# Stepwise replacements in a minibinder for spore protein YabP

Our target was the spore protein YabP from Clostridia.

Target sequence: MEEKRSSKHRLVLNDREILEINGVLNVDKFTDEDIVVSTERGTLNVKGEKMHMKQLNLDEGVIVVEGYVKTISYTEEIPAAEKGKGFLNRLFR

Starting minibinder: SPPKRVLEFLFEKPGEKGPIYRLGRAWREGNKYHVEISEDGKVIDEFVIEAKDDNEFAIKIFLKFLKKYGPEWKLRKQRTVIEN

Predicted structure:
């Protein structure tokens, strides 16, 4: 079983100043104080100060943030209705 | 003709009748990325972003998109495609 590759959701936080996020599905919000991203393991909420992106690659599911990280939390979500999937398939087949 | 590498960025905004989508398509010439933004299959905006590589470009187009069109837009998908 290959568990150390790209589909896993991981967080790596160095010195509360560099946050690497893997397994990112989309970026819902990004400001210098609030970050909200969807992951395969739920909605990730990050609060901090002077946060900015150092890396953004959703094709690989990676975001790297530099700043001062205060809180990290997850929100559990009921799966969204699938009405939008047909439209996205037509755009991103 | 030679295949060209196109970077695509799908943005989504909540709307009263469901999500509204815009697609950014970009191709690189040197350190310049030519960008077309479309909605409903129609190009609604064009601009150039200077970036040294695709990572810097991805950050710049995301931030520029939010600045030009509003902070309610989310980046839903990002991919690179090859077109002949």
């Amino acid at each position: 079983m290959e568990e150390k590759r790209s589909s896993k959701h991981r967080l790596v936080l160095n010195d509360r100043e560099i946050l690497e996020i893997n397994g990112v599905l989309n970026v819902d919000k990004f400001t210098d104080e609030d970050i909200v991203v969807s992951t395969e393991r739920g909605t990730l909420n990050v609060k901090g100060e002077k946060m900015h992106m150092k890396q953004l690659n959703l094709d690989e599911g990676v975001i790297v943030v530099e700043g001062y990280v205060k809180t990290i939390s997850y929100t559990e979500e009921i799966p969204a209705a699938e009405k939008g999937k047909g439209f996205l398939n037509r755009l991103f087949r | 003709s030679p295949p060209k590498r196109v970077l695509e960025f799908l943005f989504e905004k909540p709307g009263e009748k469901g999500p509204i989508y815009r697609l950014g398509r970009a191709w690189r010439e040197g350190n310049k990325y030519h960008v077309e933004i479309s909605e409903d299959g129609k190009v609604i905006d064009e601009f150039v972003i200077e970036a040294k590589d695709d990572n810097e470009f991805a950050i710049k187009i995301f931030l520029k998109f939010l600045k030009k069109y509003g902070p309610e837009w989310k980046l839903r998908k990002q991919r690179t495609v090859i077109e002949n």

Every structure and binding effect you will meet here was predicted by computation, and none was measured.

## 1. W27→I and K77→G

Following W27→I and K77→G in the binder, predicted binding was sharply reduced. K77, on strand 5, had rested against the target's F92, while W27, on strand 2, had no regular contact with the target. The mutant could not be placed reliably, so we had no new contacts to examine and no way to divide the loss between the replacements. We kept the starting design.

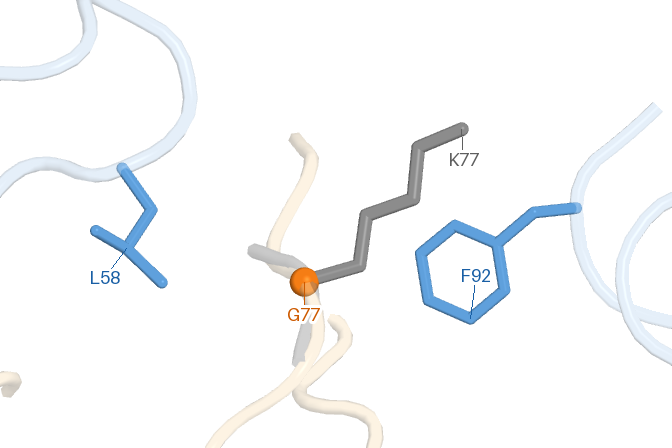
K77→G near target L58 and F92, with the mutant laid onto the earlier pose, the old side chain gray, the new one orange and target residues blue. In every panel, a dashed line is a polar contact in that particular model; the text goes by what most predictions agree on, which may be fewer bonds.

## 2. L66→I and K77→G

The mutant with L66→I and K77→G had far lower predicted affinity than the best design so far. Binder L66, in helix 1, made no lasting target contact, and the binding arrangement again became uncertain. Isoleucine branches close to the backbone and suits helices less well than leucine, so the fold may have suffered, but glycine's part remained unresolved.

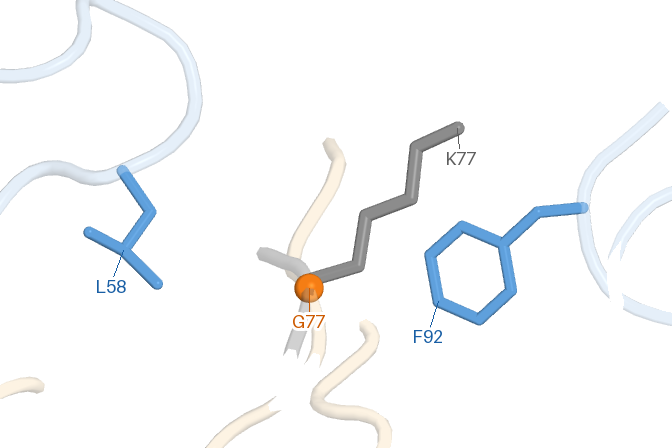
K77→G beside target L58 and F92, with the mutant superimposed on the earlier pose.

## 3. I59→L and Q78→F

The computed verdict on I59→L and Q78→F was greatly reduced binding. From helix 1, I59 had lain against target M53, K54 and Q55. From strand 5, Q78 had touched target N57 and L58 and hydrogen-bonded to the L58 backbone. Phenylalanine has no polar group to offer there, and leucine has a different shape from isoleucine. Either could have mattered, as no dependable complex emerged.

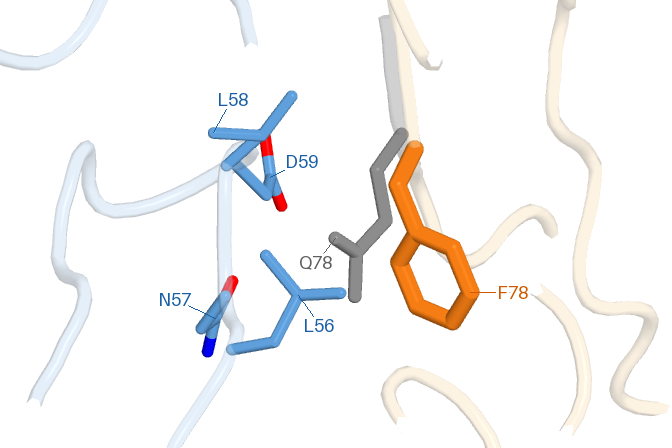
Q78→F among target L56, N57, L58 and D59, with the mutant laid onto the earlier pose.

## 4. Y33→W, E36→T and K77→G

If Y33→W, E36→T and K77→G were applied to the binder, binding was expected to go down steeply. Neither Y33 nor E36, both on strand 3, had consistently touched the target, and the mutant's placement was doubtful. It was tempting to blame glycine, but it had always arrived with other replacements that might have disturbed the binder themselves.

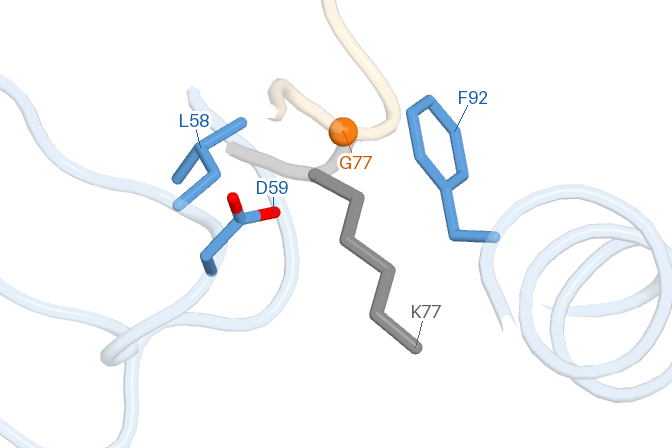
K77→G with target L58, D59 and F92.

## 5. N55→Y and K74→Y

Following N55→Y and K74→Y, modelled binding fell heavily. N55, in helix 1, had hydrogen-bonded to the backbone of target K54 and L56 and leaned on Q55. K74, on strand 5, had lain against target D28. A small amide can reach backbone groups where a long aromatic ring may not fit, and tyrosine also lacks lysine's charge. With no trustworthy model of the complex, both explanations remained inferences.

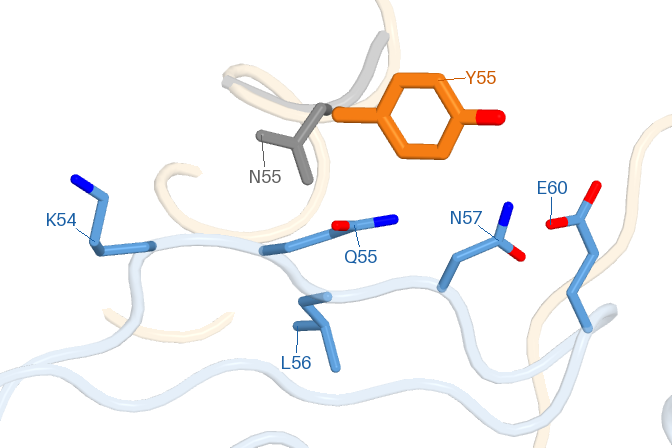
N55→Y near target K54, Q55, L56, N57 and E60, with the mutant overlaid on the earlier pose.

## 6. L75→Y and R79→V

The mutant carrying L75→Y and R79→V had lower predicted affinity than the best design so far. Both positions lay on strand 5. L75 had joined backbone to backbone with target V27 and touched L58, while R79 had hydrogen-bonded to the backbone of target F92 and R93 and rested on F92. The new placement was uncertain, but tyrosine may have crowded its site, and valine had neither arginine's reach nor its polar tip.

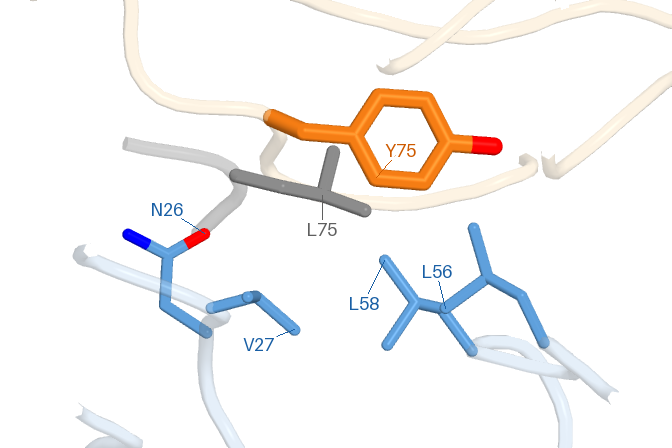
L75→Y with target N26, V27, L56 and L58.

## 7. E8→D and L63→F

The computed verdict on E8→D and L63→F was greatly improved binding. On strand 1, D8 touched target F92 just as E8 had. Now look at helix 1: L63 had made no stable contact, but F63 reached target F30 and M53, the same hydrophobic patch used by the neighbouring binder F62. Covering more of that patch with a ring was the likeliest source of the gain, although neither replacement was tested alone. This mutant became the best design so far.

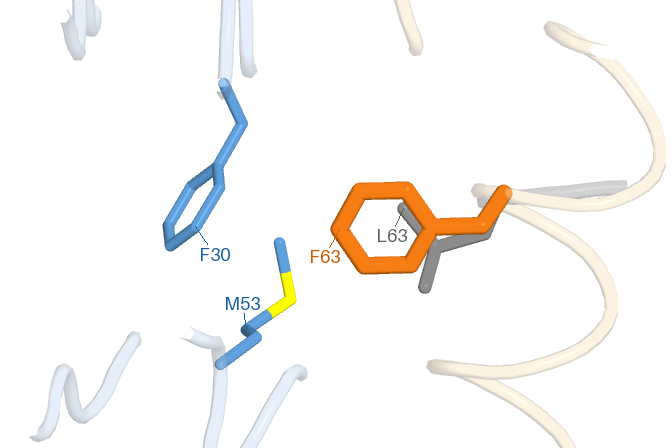
L63→F with target F30 and M53.

## 8. I59→L and Q78→H

If I59→L and Q78→H were applied, binding was predicted to drop a long way. In our updated design, Q78 hydrogen-bonded to the backbone of both L56 and L58 on the target, and I59 still lay on target M53, K54 and Q55. Histidine is polar, but its ring may not place a hydrogen-bonding group where glutamine can. No reliable complex formed in the model, and the accompanying leucine kept us from isolating position 78.

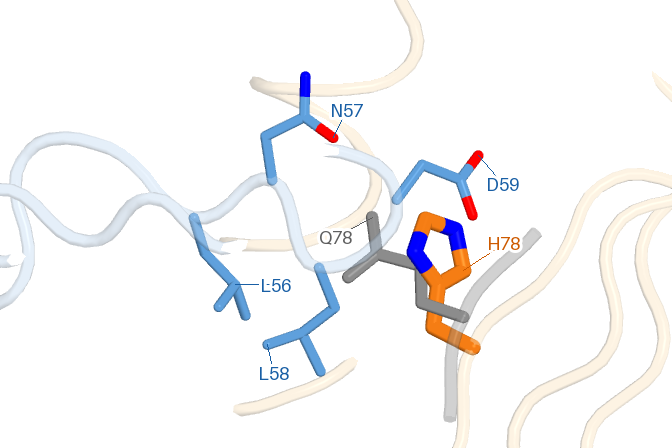
Q78→H with target L56, N57, L58 and D59.

## 9. L23→F, K74→E and L75→Y

Following L23→F, K74→E and L75→Y, predicted binding was much weaker. L23, on strand 2, had touched target F92. K74 had by now formed a salt bridge with target D28, and L75 had been nestled against target L56 and L58. Glutamate would put one negative charge beside another, while the larger rings might crowd surfaces that leucine already fitted. The mutant's position was too uncertain to tell these effects apart.

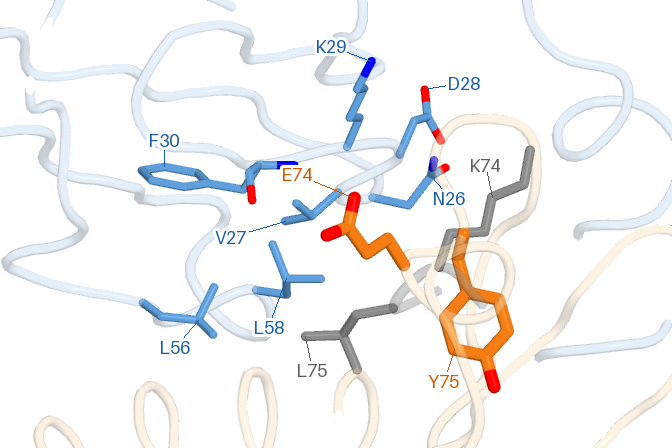
L75→Y and K74→E near target N26, V27, D28, K29, F30, L56 and L58, with the mutant laid onto the earlier pose.

## 10. I59→H and L75→M

The mutant with I59→H and L75→M had far lower computed affinity than the best design so far, and no well-defined placement. Histidine brought a polar ring to the spot where isoleucine had covered target M53. Methionine kept position 75 hydrophobic, but exchanged the branched shape that had met target L56 and L58 for a flexible chain. Shape may have mattered at either site.

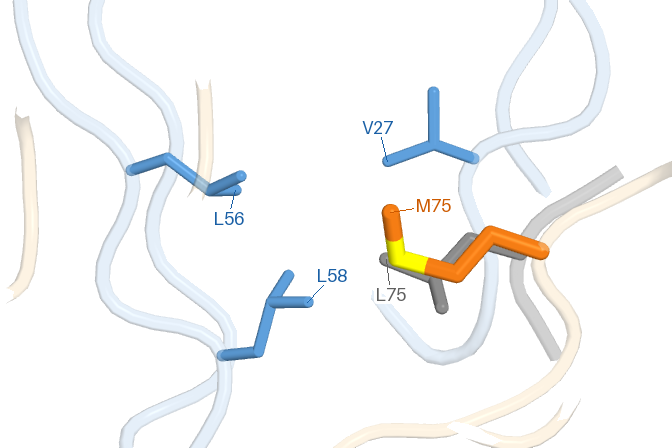
L75→M with target V27, L56 and L58.

## 11. N55→F, K74→R and Q78→L

The predicted verdict on N55→F, K74→R and Q78→L was severely reduced binding. Notice what N55 and Q78 had in common: both were amides that hydrogen-bonded to the target backbone between K54 and L58. Neither new side chain could do that, whereas arginine preserved the positive charge facing target D28. Losing the amides seemed the more plausible cause, though we had no credible complex in which to check.

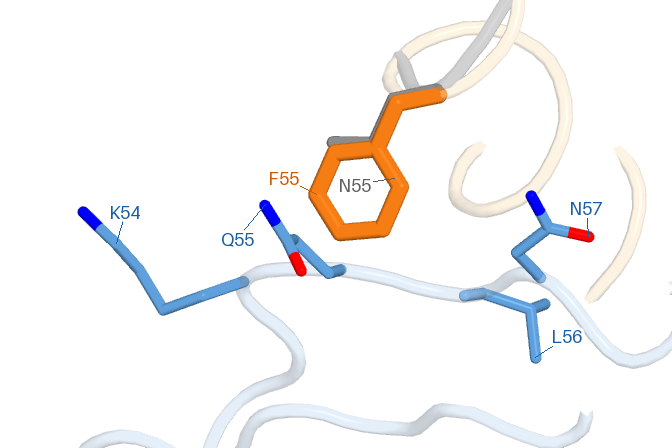
N55→F beside target K54, Q55, L56 and N57, with the mutant superimposed on the earlier pose.

## 12. K74→L and L75→D

If K74→L and L75→D were applied, binding was expected to go down sharply. Leucine at 74 could not form the salt bridge to target D28, and aspartate at 75 brought a charge to a site lined by target L56 and L58. Burying an unpaired charge is usually costly, so both replacements looked chemically mismatched. The model could not settle on a bound arrangement.

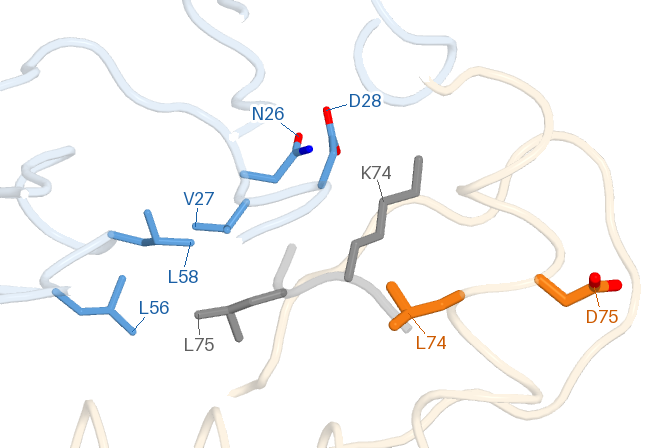
K74→L and L75→D near target N26, V27, D28, L56 and L58, with the mutant overlaid on the earlier pose.

## 13. F62→H and F63→W

Following F62→H and F63→W, modelled binding was greatly reduced. F62 had spanned target V27, F30, M53 and L56, with F63 beside it on F30 and M53. Both replacements kept a ring, yet the mutant could not be positioned with any certainty. Histidine may have been too small and polar for this patch, tryptophan too bulky, or both.

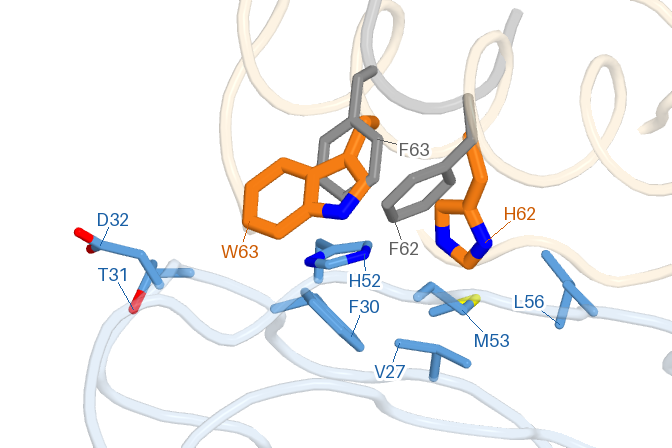
F62→H and F63→W with target V27, F30, T31, D32, H52, M53 and L56.

## 14. Y21→L and K74→Y

The mutant with Y21→L and K74→Y had lower predicted affinity than the best design so far. Y21, on strand 2, had reached target F87 and L88, but leucine kept no regular contact. Y74 only grazed target N26, V27 and D28, without a salt bridge. Elsewhere, binder D8 and L23 lost target F92, and binder L75 lost its backbone bond to target V27. The interface seemed to have loosened well beyond the replaced residues.

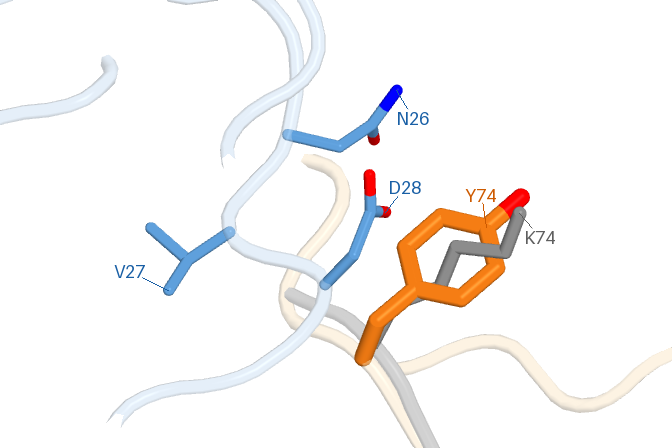
K74→Y with target N26, V27 and D28, showing the old binder laid onto the new pose.

## 15. K74→R and R79→A

The computed verdict on K74→R and R79→A was reduced binding. R74 retained both the contact and the salt bridge with target D28. A79, however, gave up arginine's contact with target F92 and the hydrogen bond to its backbone, and binder L23 also came away from F92. That pointed toward position 79, and agreed with the decline in the earlier mutant carrying valine there.

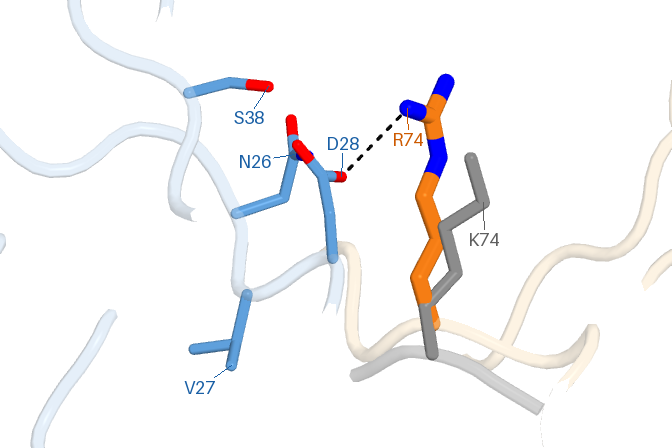
K74→R with target N26, V27, D28 and S38.

## 16. A58→S and R76→V

If A58→S and R76→V were applied, binding was predicted to go up. S58, in helix 1, touched target L56 as alanine had, and V76, on strand 5, touched target N26 as arginine had. The contacts therefore did not explain the gain. Valine favours strands and may have steadied this one, but that was only an inference. We carried both replacements forward in the best design so far.

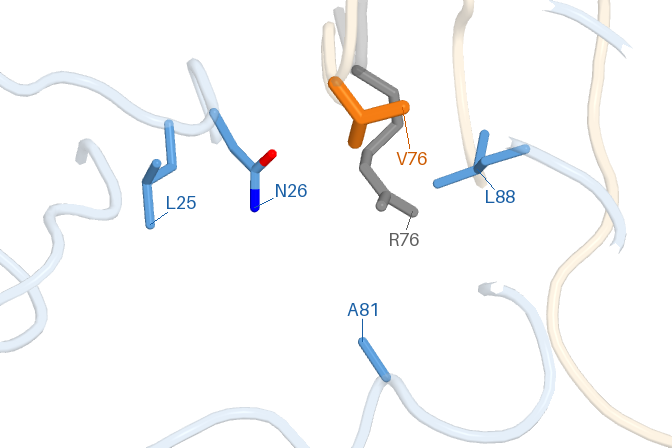
R76→V with target L25, N26, A81 and L88.

## 17. D8→E, S58→A and K77→G

Following D8→E, S58→A and K77→G, predicted binding was enhanced. The first two restored the binder's original residues and kept their contacts, E8 with target F92 and A58 with target L56. G77 merely brushed target L58 and F92, so the contacts offered no clear reason for the improvement.

Remember that glycine at 77 had appeared in three much poorer mutants. Their other replacements may have been responsible, or glycine may have needed this changed background. Either way, lysine was not indispensable, and this mutant became the best design so far.

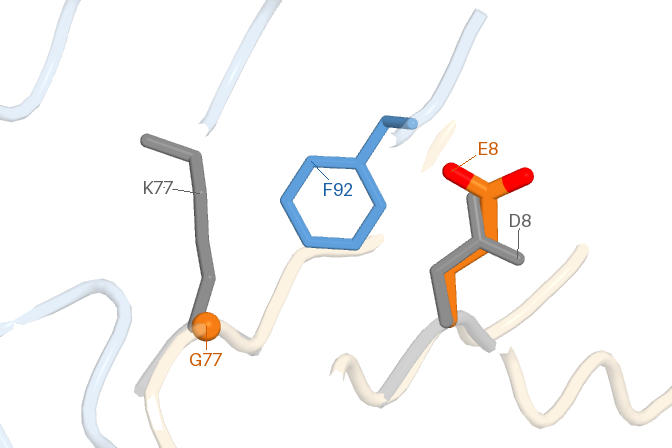
K77→G and D8→E with target F92.

## 18. L10→F and F62→L

The mutant with L10→F and F62→L had far lower predicted affinity than the best design so far. On strand 1, F10 kept target L91 and F92 but lost L88. In helix 1, L62 kept target M53 and L56 but lost V27 and F30. Binder E8 and L23 also parted from target F92, and binder E12 lost its salt bridge to target K83. Both sites stayed hydrophobic, so poorer shape matching was the likely problem.

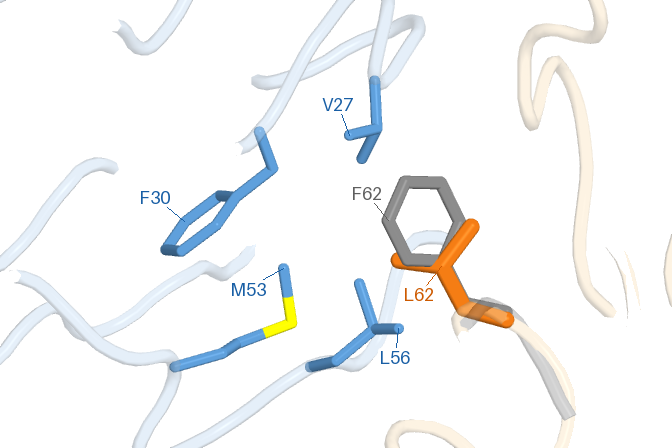
F62→L with target V27, F30, M53 and L56.

The best design overall was thus mutant 17. It differed from the start by L63→F, R76→V and K77→G, and was predicted to bind far better, through a confidently modelled interface.

Final minibinder: SPPKRVLEFLFEKPGEKGPIYRLGRAWREGNKYHVEISEDGKVIDEFVIEAKDDNEFAIKIFFKFLKKYGPEWKLVGQRTVIEN

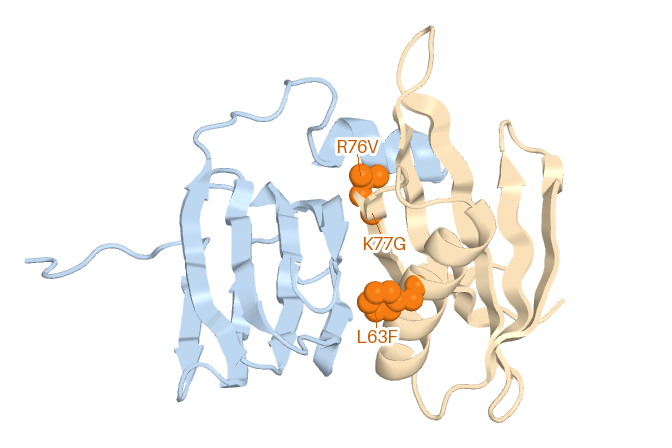
The final complex, with the target pale blue, the binder pale orange and side chains that differ from the start as orange spheres.

So what did this target want? First, the predictions favoured well-fitted hydrophobic cover for target V27, F30, M53, L56 and L58: phenylalanine at binder positions 62 and 63, isoleucine at 59, and leucine at 75, whose backbone also paired with target V27.

Second, they favoured polar partners for the target's strands: the amides of N55 and Q78 for the backbone from target K54 to L58, and a positive side chain at 74 for target D28.

Third, they favoured holding the target helix that carries L88, L91 and F92. Binder E8, L10, Y21, L23, V76 and the long R79 shared that job, with E12 pairing with target K83 nearby. Small residues were accommodated at binder positions 58 and, in the final background, 77.

The predictions argued against replacing the amides with rings or hydrophobic groups, placing acids at 74 or 75, shortening 21 or 79, and trading closely fitted hydrophobic residues for other shapes. Because every mutant combined replacements, each of these preferences remains an inference.